# Fitting an antibody Fv to PvuIIC

How can an antibody grip a surface where small nonpolar patches lie among charged side chains and exposed backbone? It must cover the patches while compensating polar groups for the water they lose. This site on PvuIIC, a bacterial transcriptional regulator, poses that problem.

Target: MTKEEEKQILVDFASRVKQRRESLDISQEKLAGIAGLHRTYIGSLERAEKIPSLITIVKITKALQINISDLIII

Starting Fv: VH: QVQLVQSGAEVKKPGASVKVSCKASGYTFTNDVINWMRQAPGQGLEWMGWINVFLDEPKYADKFQGRVTFTLDTSISTAYMELSRLRSDDTAVYYCARLEIPAMALGYWGQGTLVTVSS VL: DVVMTQSPLSLPVTLGQPASISCRSSQSLVGSRGLALLHWYLQKPGQSPQLLIYKVSNRYSGVPDRFSGSGSGTDFTLKISRVEAEDVGVYYCMQTQQVHSTFGQGTKLEIK

A model of the two together, with the target as the first chain:
């Protein structure tokens, strides 16, 4: 896997998180609160500045009440 | 079909603790955010905090931090609120309610539990 | 925490007349994609609160169309176009915008 392909995966994930969050009309800080993450984490994630752990992905998925397959499409 | 059924009324003395239960039915209790509120006689609603069922992770309003504990027993689809070191001004009806996503509002409420604190 | 201030706190109304309830937040409630997380509840005598309006202006399932909500920023309004006897109770606004949610003090609607 190239570095460009890795970056694109992160950008696509970040975009899908942002899209779902905005469809719920919630702030980045509100989502972080529901997901049990630091208040700035969602902002960093949506700017593709963070690579989330598997556990972090699960926390975000549950907070958004969607399937992990809605955020990660391979 | 979604229901939240709370435990019955309680009478407590000052200094004691109370534990109120909130049993969910009509859906799978695995990914909710359960909110707790109280309402003193003749007074308004007061938000006490929430617990994320999946994470087993609470958030408390500042006023109750250090006196309230939210817990879960997911095997029986039940959330609990425990308030310690009770005072007479803790006399209230206590409510649980489920956060509705995507509305981000409390759509389903328990029937309320009256807790009376008197000497 | 965001303080929610309702006015009036007591609202006597003649049957069939309109009613209006104001809710003001201590800081702007800025919603993603345009709507604040500001909601309205009715607590009828002896009952649990019930959701009427969510996200400023959306009527919850089963809520009559005589109820409407509006507002933005710090100022929000619930209106009842023609008050019916079943509308008696205490109305609360609530914000869920912040991690810590807060309610207004309540407005008691009574029939004159």

All structures and outcomes here are computer predictions, with nothing measured in a lab. Binder residues carry VH or VL, and unprefixed residues belong to the target. Numbering runs sequentially along each chain. Each mutant is built on and compared with the template, the best design so far, which changes only where stated.

## VH N31E and VH F54D

Problem: VH N31 hydrogen-bonds with K62 and Q65, while VH F54 rests against V58 and K62. What happens when both become acidic?

Solution: Predicted affinity is lower, and no reliable pose emerges. Either mutation could be responsible.

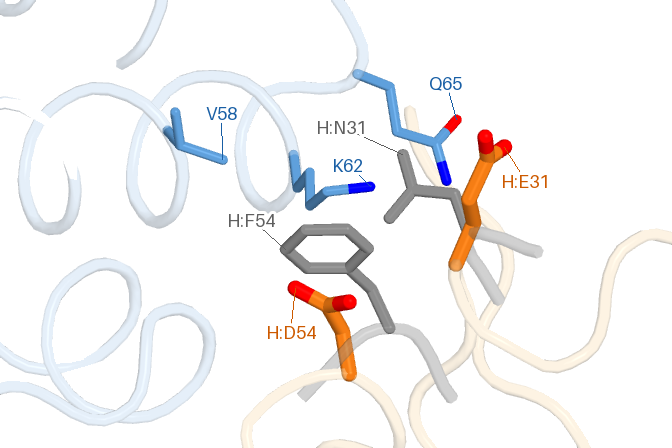
VH N31E and VH F54D near V58, K62 and Q65, with old side chains gray, new ones orange and target residues blue. In every panel, a dashed line is a polar contact in that particular model; some don't hold up in repeat predictions, and the text doesn't count them.

## VL T96Q

Problem: VL T96 hydrogen-bonds to K30 through its backbone. How does glutamine fare here?

Solution: The mutant is expected to be a weaker binder. Its placement is uncertain; perhaps threonine helps shape this stretch of CDR-L3.

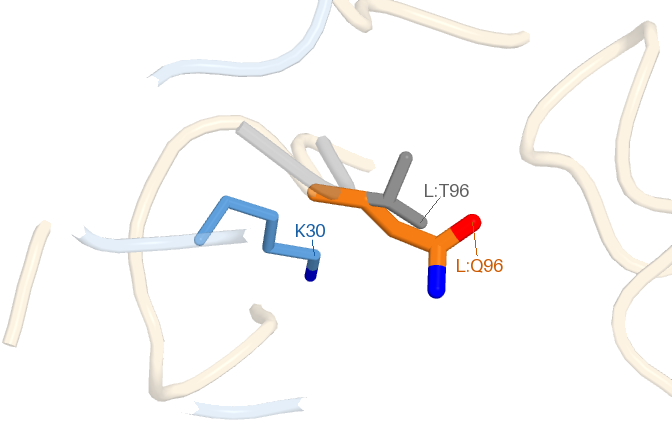
VL T96Q beside K30.

## VH P102W

Problem: VH P102, in CDR-H3, only grazes L24. What does tryptophan change?

Solution: Predicted affinity is about the same. Tryptophan also just brushes L24, and new contacts elsewhere, VH M104 with K30 and VL L35 with D25, bring no evident benefit.

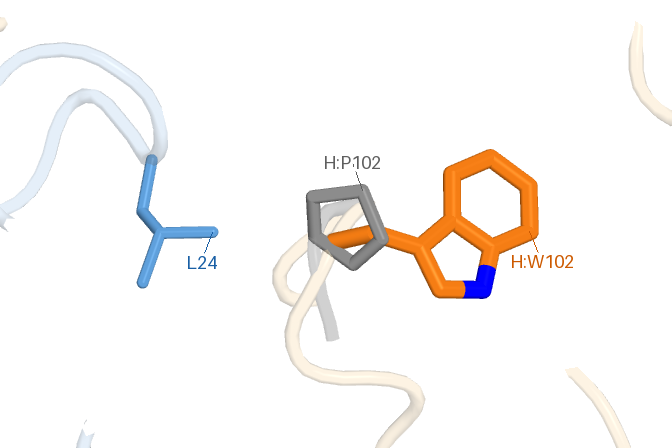
VH P102W beside L24.

## VL L35N

Problem: VL L35, in CDR-L1, scarcely reaches D25. What follows from substituting asparagine?

Solution: Predicted affinity is higher, and this mutant becomes the template. Asparagine sits against D25 and hydrogen-bonds to it, probably suiting the carboxylate better than a hydrocarbon does.

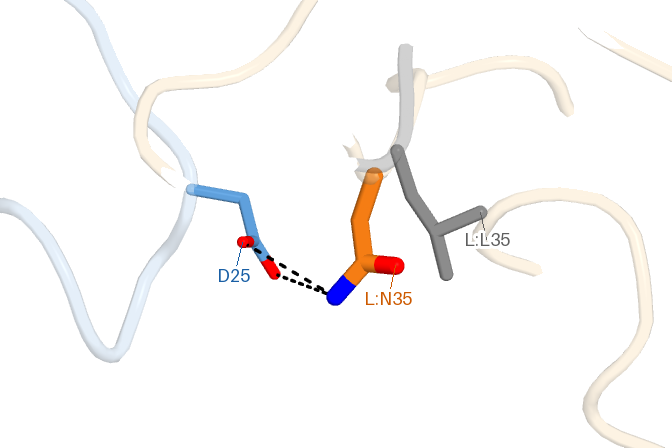
VL L35N beside D25.

## VH L55Q

Problem: VH L55, in CDR-H2, lies against A35 and target K59. What if it becomes glutamine?

Solution: A weaker binder is expected. Glutamine merely skims G36, while VH F54 loses V58 and VH K59 loses G33. Although VL S32 gains a hydrogen bond to the I26 backbone, the lost packing seems to matter more.

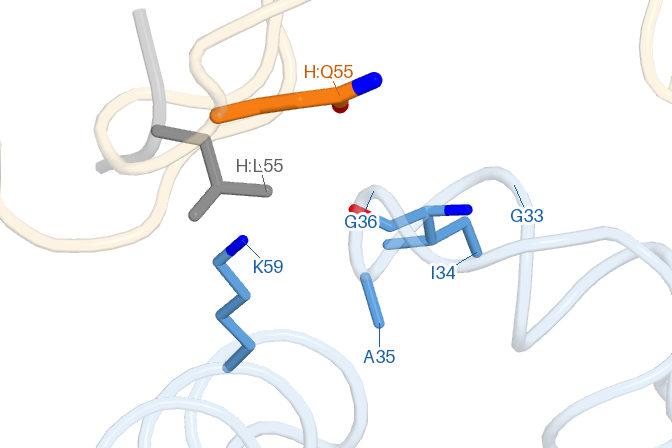
VH L55Q near A35, G36 and target K59.

## VL N35Y

Problem: VL N35 touches and hydrogen-bonds to D25. How does tyrosine compare?

Solution: It lowers predicted affinity. The ring still touches D25 but makes no hydrogen bond, suggesting that the donor needs a suitable reach.

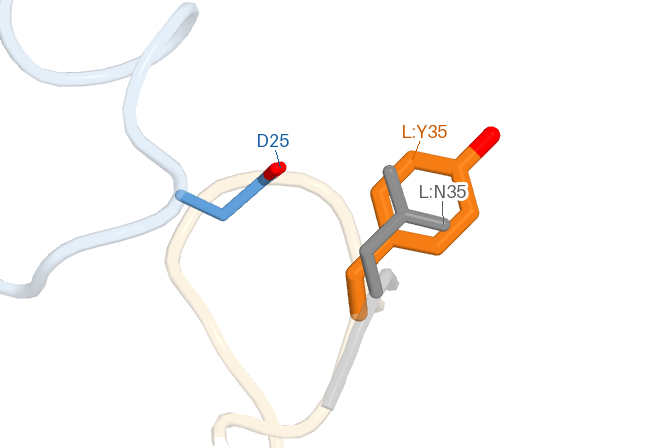
VL N35Y beside D25.

## VL R33L

Problem: In the template, VL R33 lies against E22 and S23, hydrogen-bonds to their backbones and forms a salt bridge with D25. What does leucine do?

Solution: This mutant is expected to bind more weakly. Only contact with E22 survives, so the missing polar interactions are the likely cost.

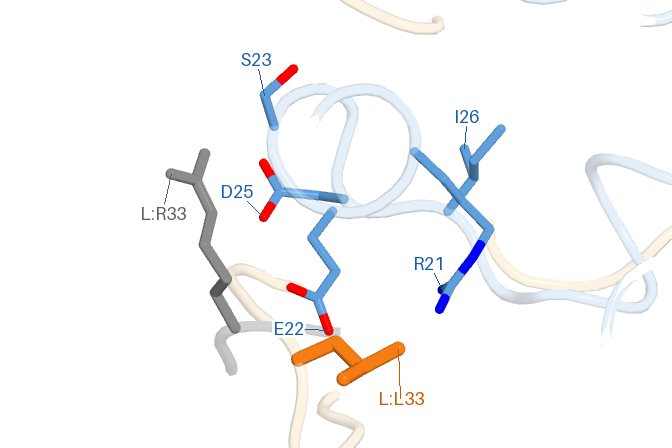
VL R33L near E22, S23 and D25.

## VH N31D

Problem: VH N31, in CDR-H1, touches K62 and hydrogen-bonds to its backbone, while its own backbone bonds to Q65. What about similarly shaped aspartate?

Solution: Predicted affinity is far lower, with no dependable pose. Aspartate, like glutamate, cannot donate a side-chain hydrogen bond to a backbone carbonyl, which may outweigh any attraction to lysine.

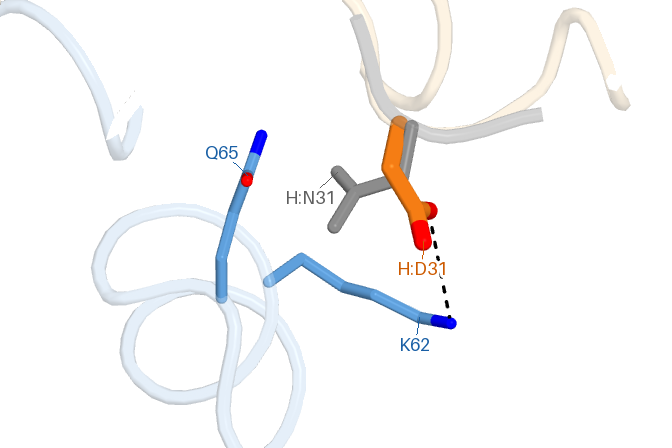
VH N31D near K62 and Q65.

## VH K59L

Problem: VH K59 leans on G33. What is the effect of leucine?

Solution: Predicted affinity is essentially unchanged. Leucine finds no lasting target contact, so the original one appears to contribute little.

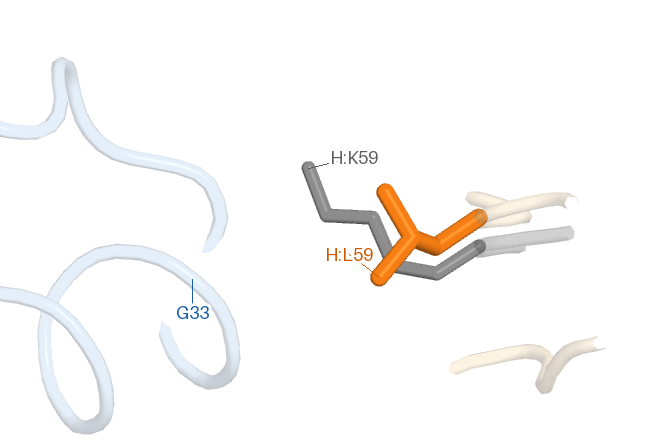
VH K59L beside G33.

## VL T96V

Problem: VL T96 bonds to K30 through its backbone. What if valine replaces it, trading a hydroxyl for a methyl?

Solution: The result is expected to be a weaker binder. The backbone bond persists, so contacts do not explain the loss. With glutamine also disfavored, threonine may support the loop's shape.

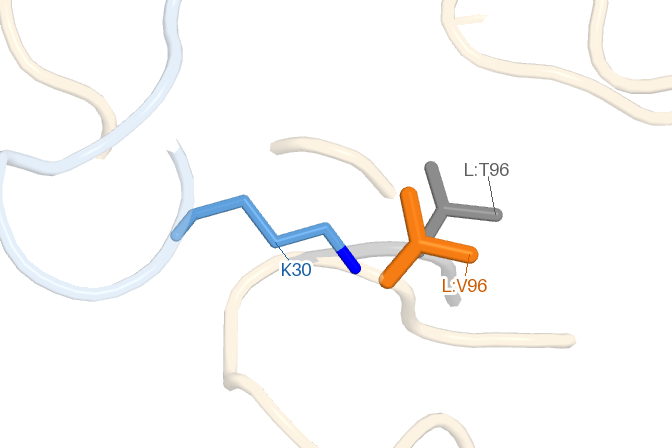
VL T96V beside K30.

## VH L55F

Problem: VH L55 contacts A35 and target K59. How does phenylalanine fare?

Solution: Predicted affinity drops. Both contacts remain, but VL R33 loses its bond to the S23 backbone as VL S32 gains one to that of I26. The larger ring may shift how the Fv sits.

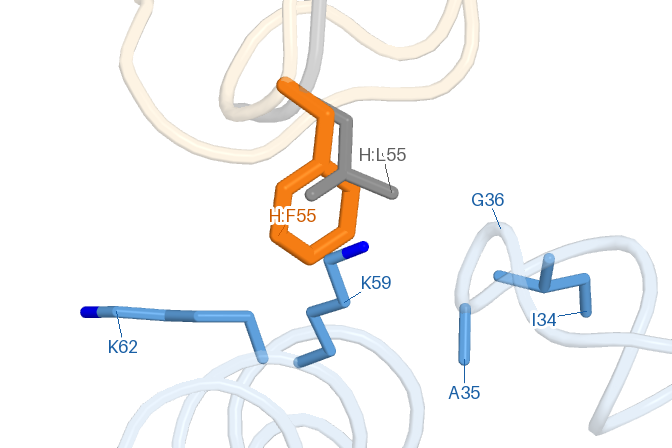
VH L55F near A35 and target K59.

## VH F54I and VL G31M

Problem: VH F54 covers V58 and K62, and VL G31 hardly meets D25. What do isoleucine and methionine, respectively, do together?

Solution: A much weaker binder is expected, and no trustworthy pose appears. Losing the ring or crowding CDR-L1 could explain it, but the effects cannot be separated.

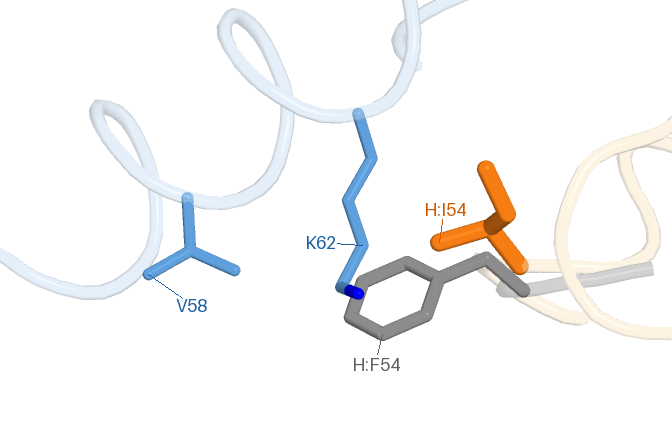
VH F54I near V58 and K62.

## VH L55V and VH E57N

Problem: VH L55 contacts A35 and target K59, while VH E57 grazes G36. What happens with valine and asparagine in their places?

Solution: The mutant is expected to be a stronger binder and becomes the template. Valine touches A35, and asparagine still only grazes G36. VL R33 loses its S23 hydrogen bond and D25 salt bridge, and VL L37 leaves D25. The contacts do not explain the gain, and neither mutation can take sole credit.

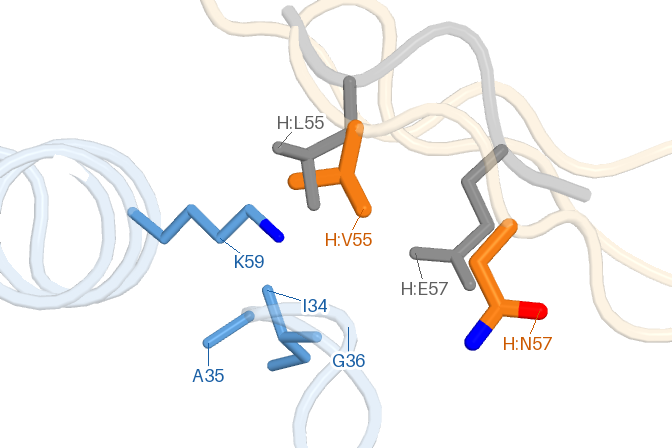
VH L55V and VH E57N near A35, G36 and target K59.

## VH W50N

Problem: VH W50 lies across G33 and I34. What comes of changing it to asparagine?

Solution: Predicted affinity falls sharply, leaving no reliable pose. A small amide probably cannot replace the broad ring over this nonpolar patch.

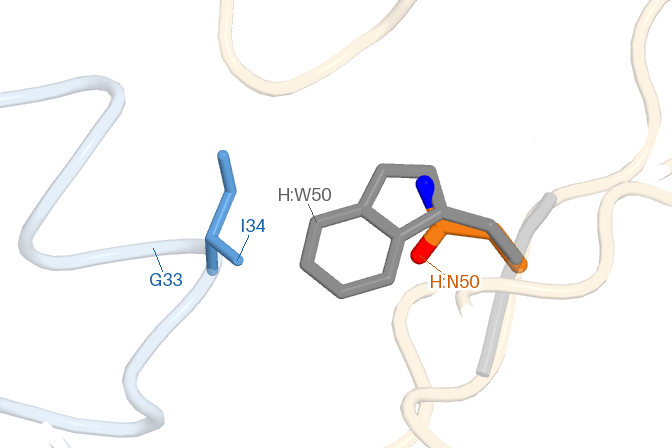
VH W50N near G33 and I34.

## VH N52T

Problem: VH N52 hydrogen-bonds to the I34 backbone. How does threonine compare?

Solution: Predicted affinity rises, making this the template. Threonine keeps the bond and also nestles against I34. VH F54 trades V58 for I34 and A35, and VH N31 gains a hydrogen bond to K62. Closer packing around I34 is a plausible reason.

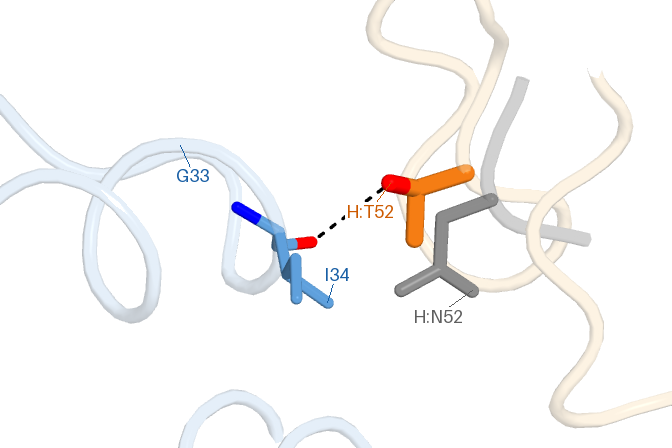
VH N52T near G33 and I34.

## VH V55I

Problem: In the current template, VH V55 touches both A35 and target K59. What does isoleucine's extra carbon do?

Solution: Binding is expected to be weaker. Both contacts hold, but VH F54 loses I34 and A35, and VH N57 loses the packing it now has with G36. The added bulk may push these neighbors away.

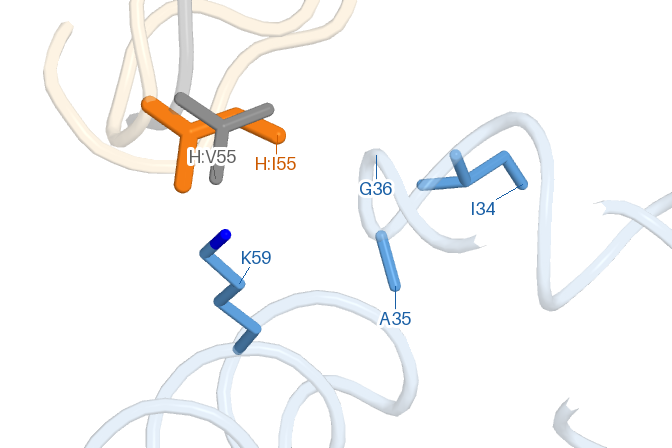
VH V55I near I34, A35, G36 and target K59.

## VH P102L and VL Q97H

Problem: VH P102 lightly touches L24, as VL Q97 does D25 and K30. What if they become leucine and histidine?

Solution: Predicted affinity is lower. Leucine only skims R20 and L24, and histidine skims K30. VH M104 gains K30 while VH F54 loses I34, a possible cause that cannot be assigned to either mutation.

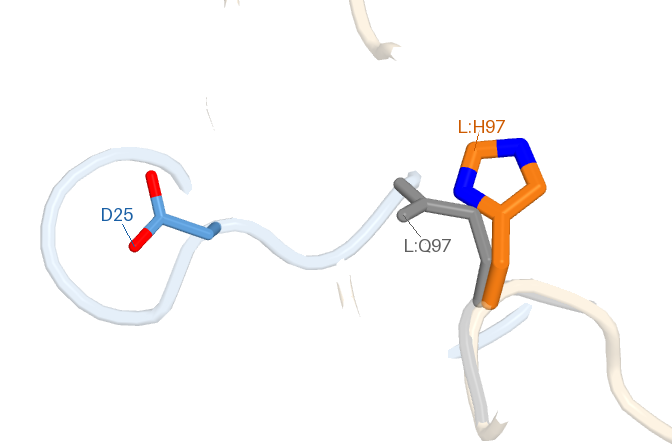
VL Q97H beside D25.

## VH V55F

Problem: VH V55 rests on A35 and target K59. What does phenylalanine do in this template?

Solution: The mutant is expected to be a far weaker binder. The ring keeps target K59 but loses A35. VH T52 loses its hydrogen bond to I34, VH F54 moves from I34 to V58, and VH N31 switches to the K62 backbone. Bulk here apparently unseats CDR-H2.

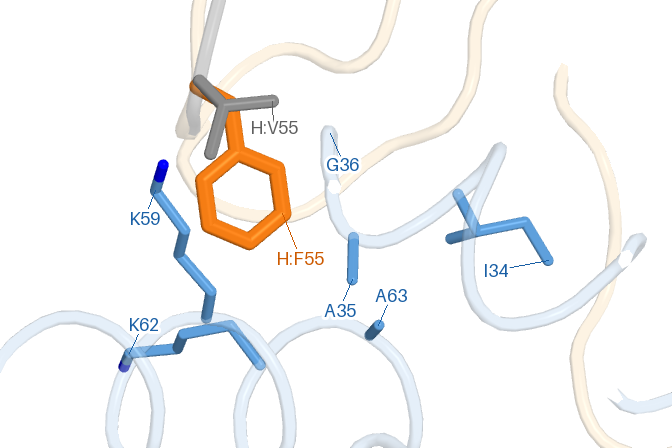
VH V55F near I34, A35, target K59 and K62.

## What the target wants

The best design carries VL L35N, VH L55V, VH E57N and VH N52T. Its predicted affinity is far higher than the starting Fv's, though confidence in the modelled interface is moderate.

Final Fv: VH: QVQLVQSGAEVKKPGASVKVSCKASGYTFTNDVINWMRQAPGQGLEWMGWITVFVDNPKYADKFQGRVTFTLDTSISTAYMELSRLRSDDTAVYYCARLEIPAMALGYWGQGTLVTVSS VL: DVVMTQSPLSLPVTLGQPASISCRSSQSLVGSRGNALLHWYLQKPGQSPQLLIYKVSNRYSGVPDRFSGSGSGTDFTLKISRVEAEDVGVYYCMQTQQVHSTFGQGTKLEIK

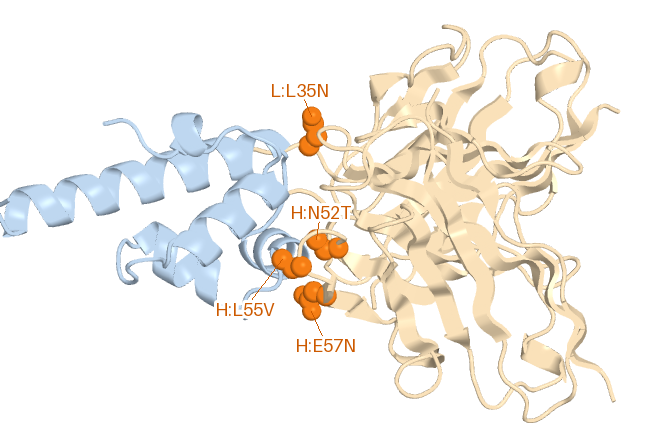
The final complex, with the target pale blue, the binder pale orange and side chains that differ from the start as orange spheres.

The predictions favor close nonpolar packing around I34 and A35. That means a broad aromatic at VH 50, threonine at VH 52 to combine packing with a bond to the target backbone, and compact valine at VH 55, accompanied by VH N57. VH F54 spans this patch and reaches K62 and A63, though it is never mutated alone.

At the polar contacts, they favor asparagine at VH 31 beside K62, asparagine at VL 35 beside D25, and threonine at VL 96 beside K30. VL R33 is preferred over leucine in an earlier template but is not among the final contacts. The salt bridge from VL K55 to D25 and the packing of VH I101 on L24 and VH M104 on I26 also support the modelled interface, but remain untested.

The predictions argue against an acid at VH 31, a small polar residue at VH 50, and glutamine or anything bulkier than valine at VH 55. Enlarging VH P102 brings no predicted gain.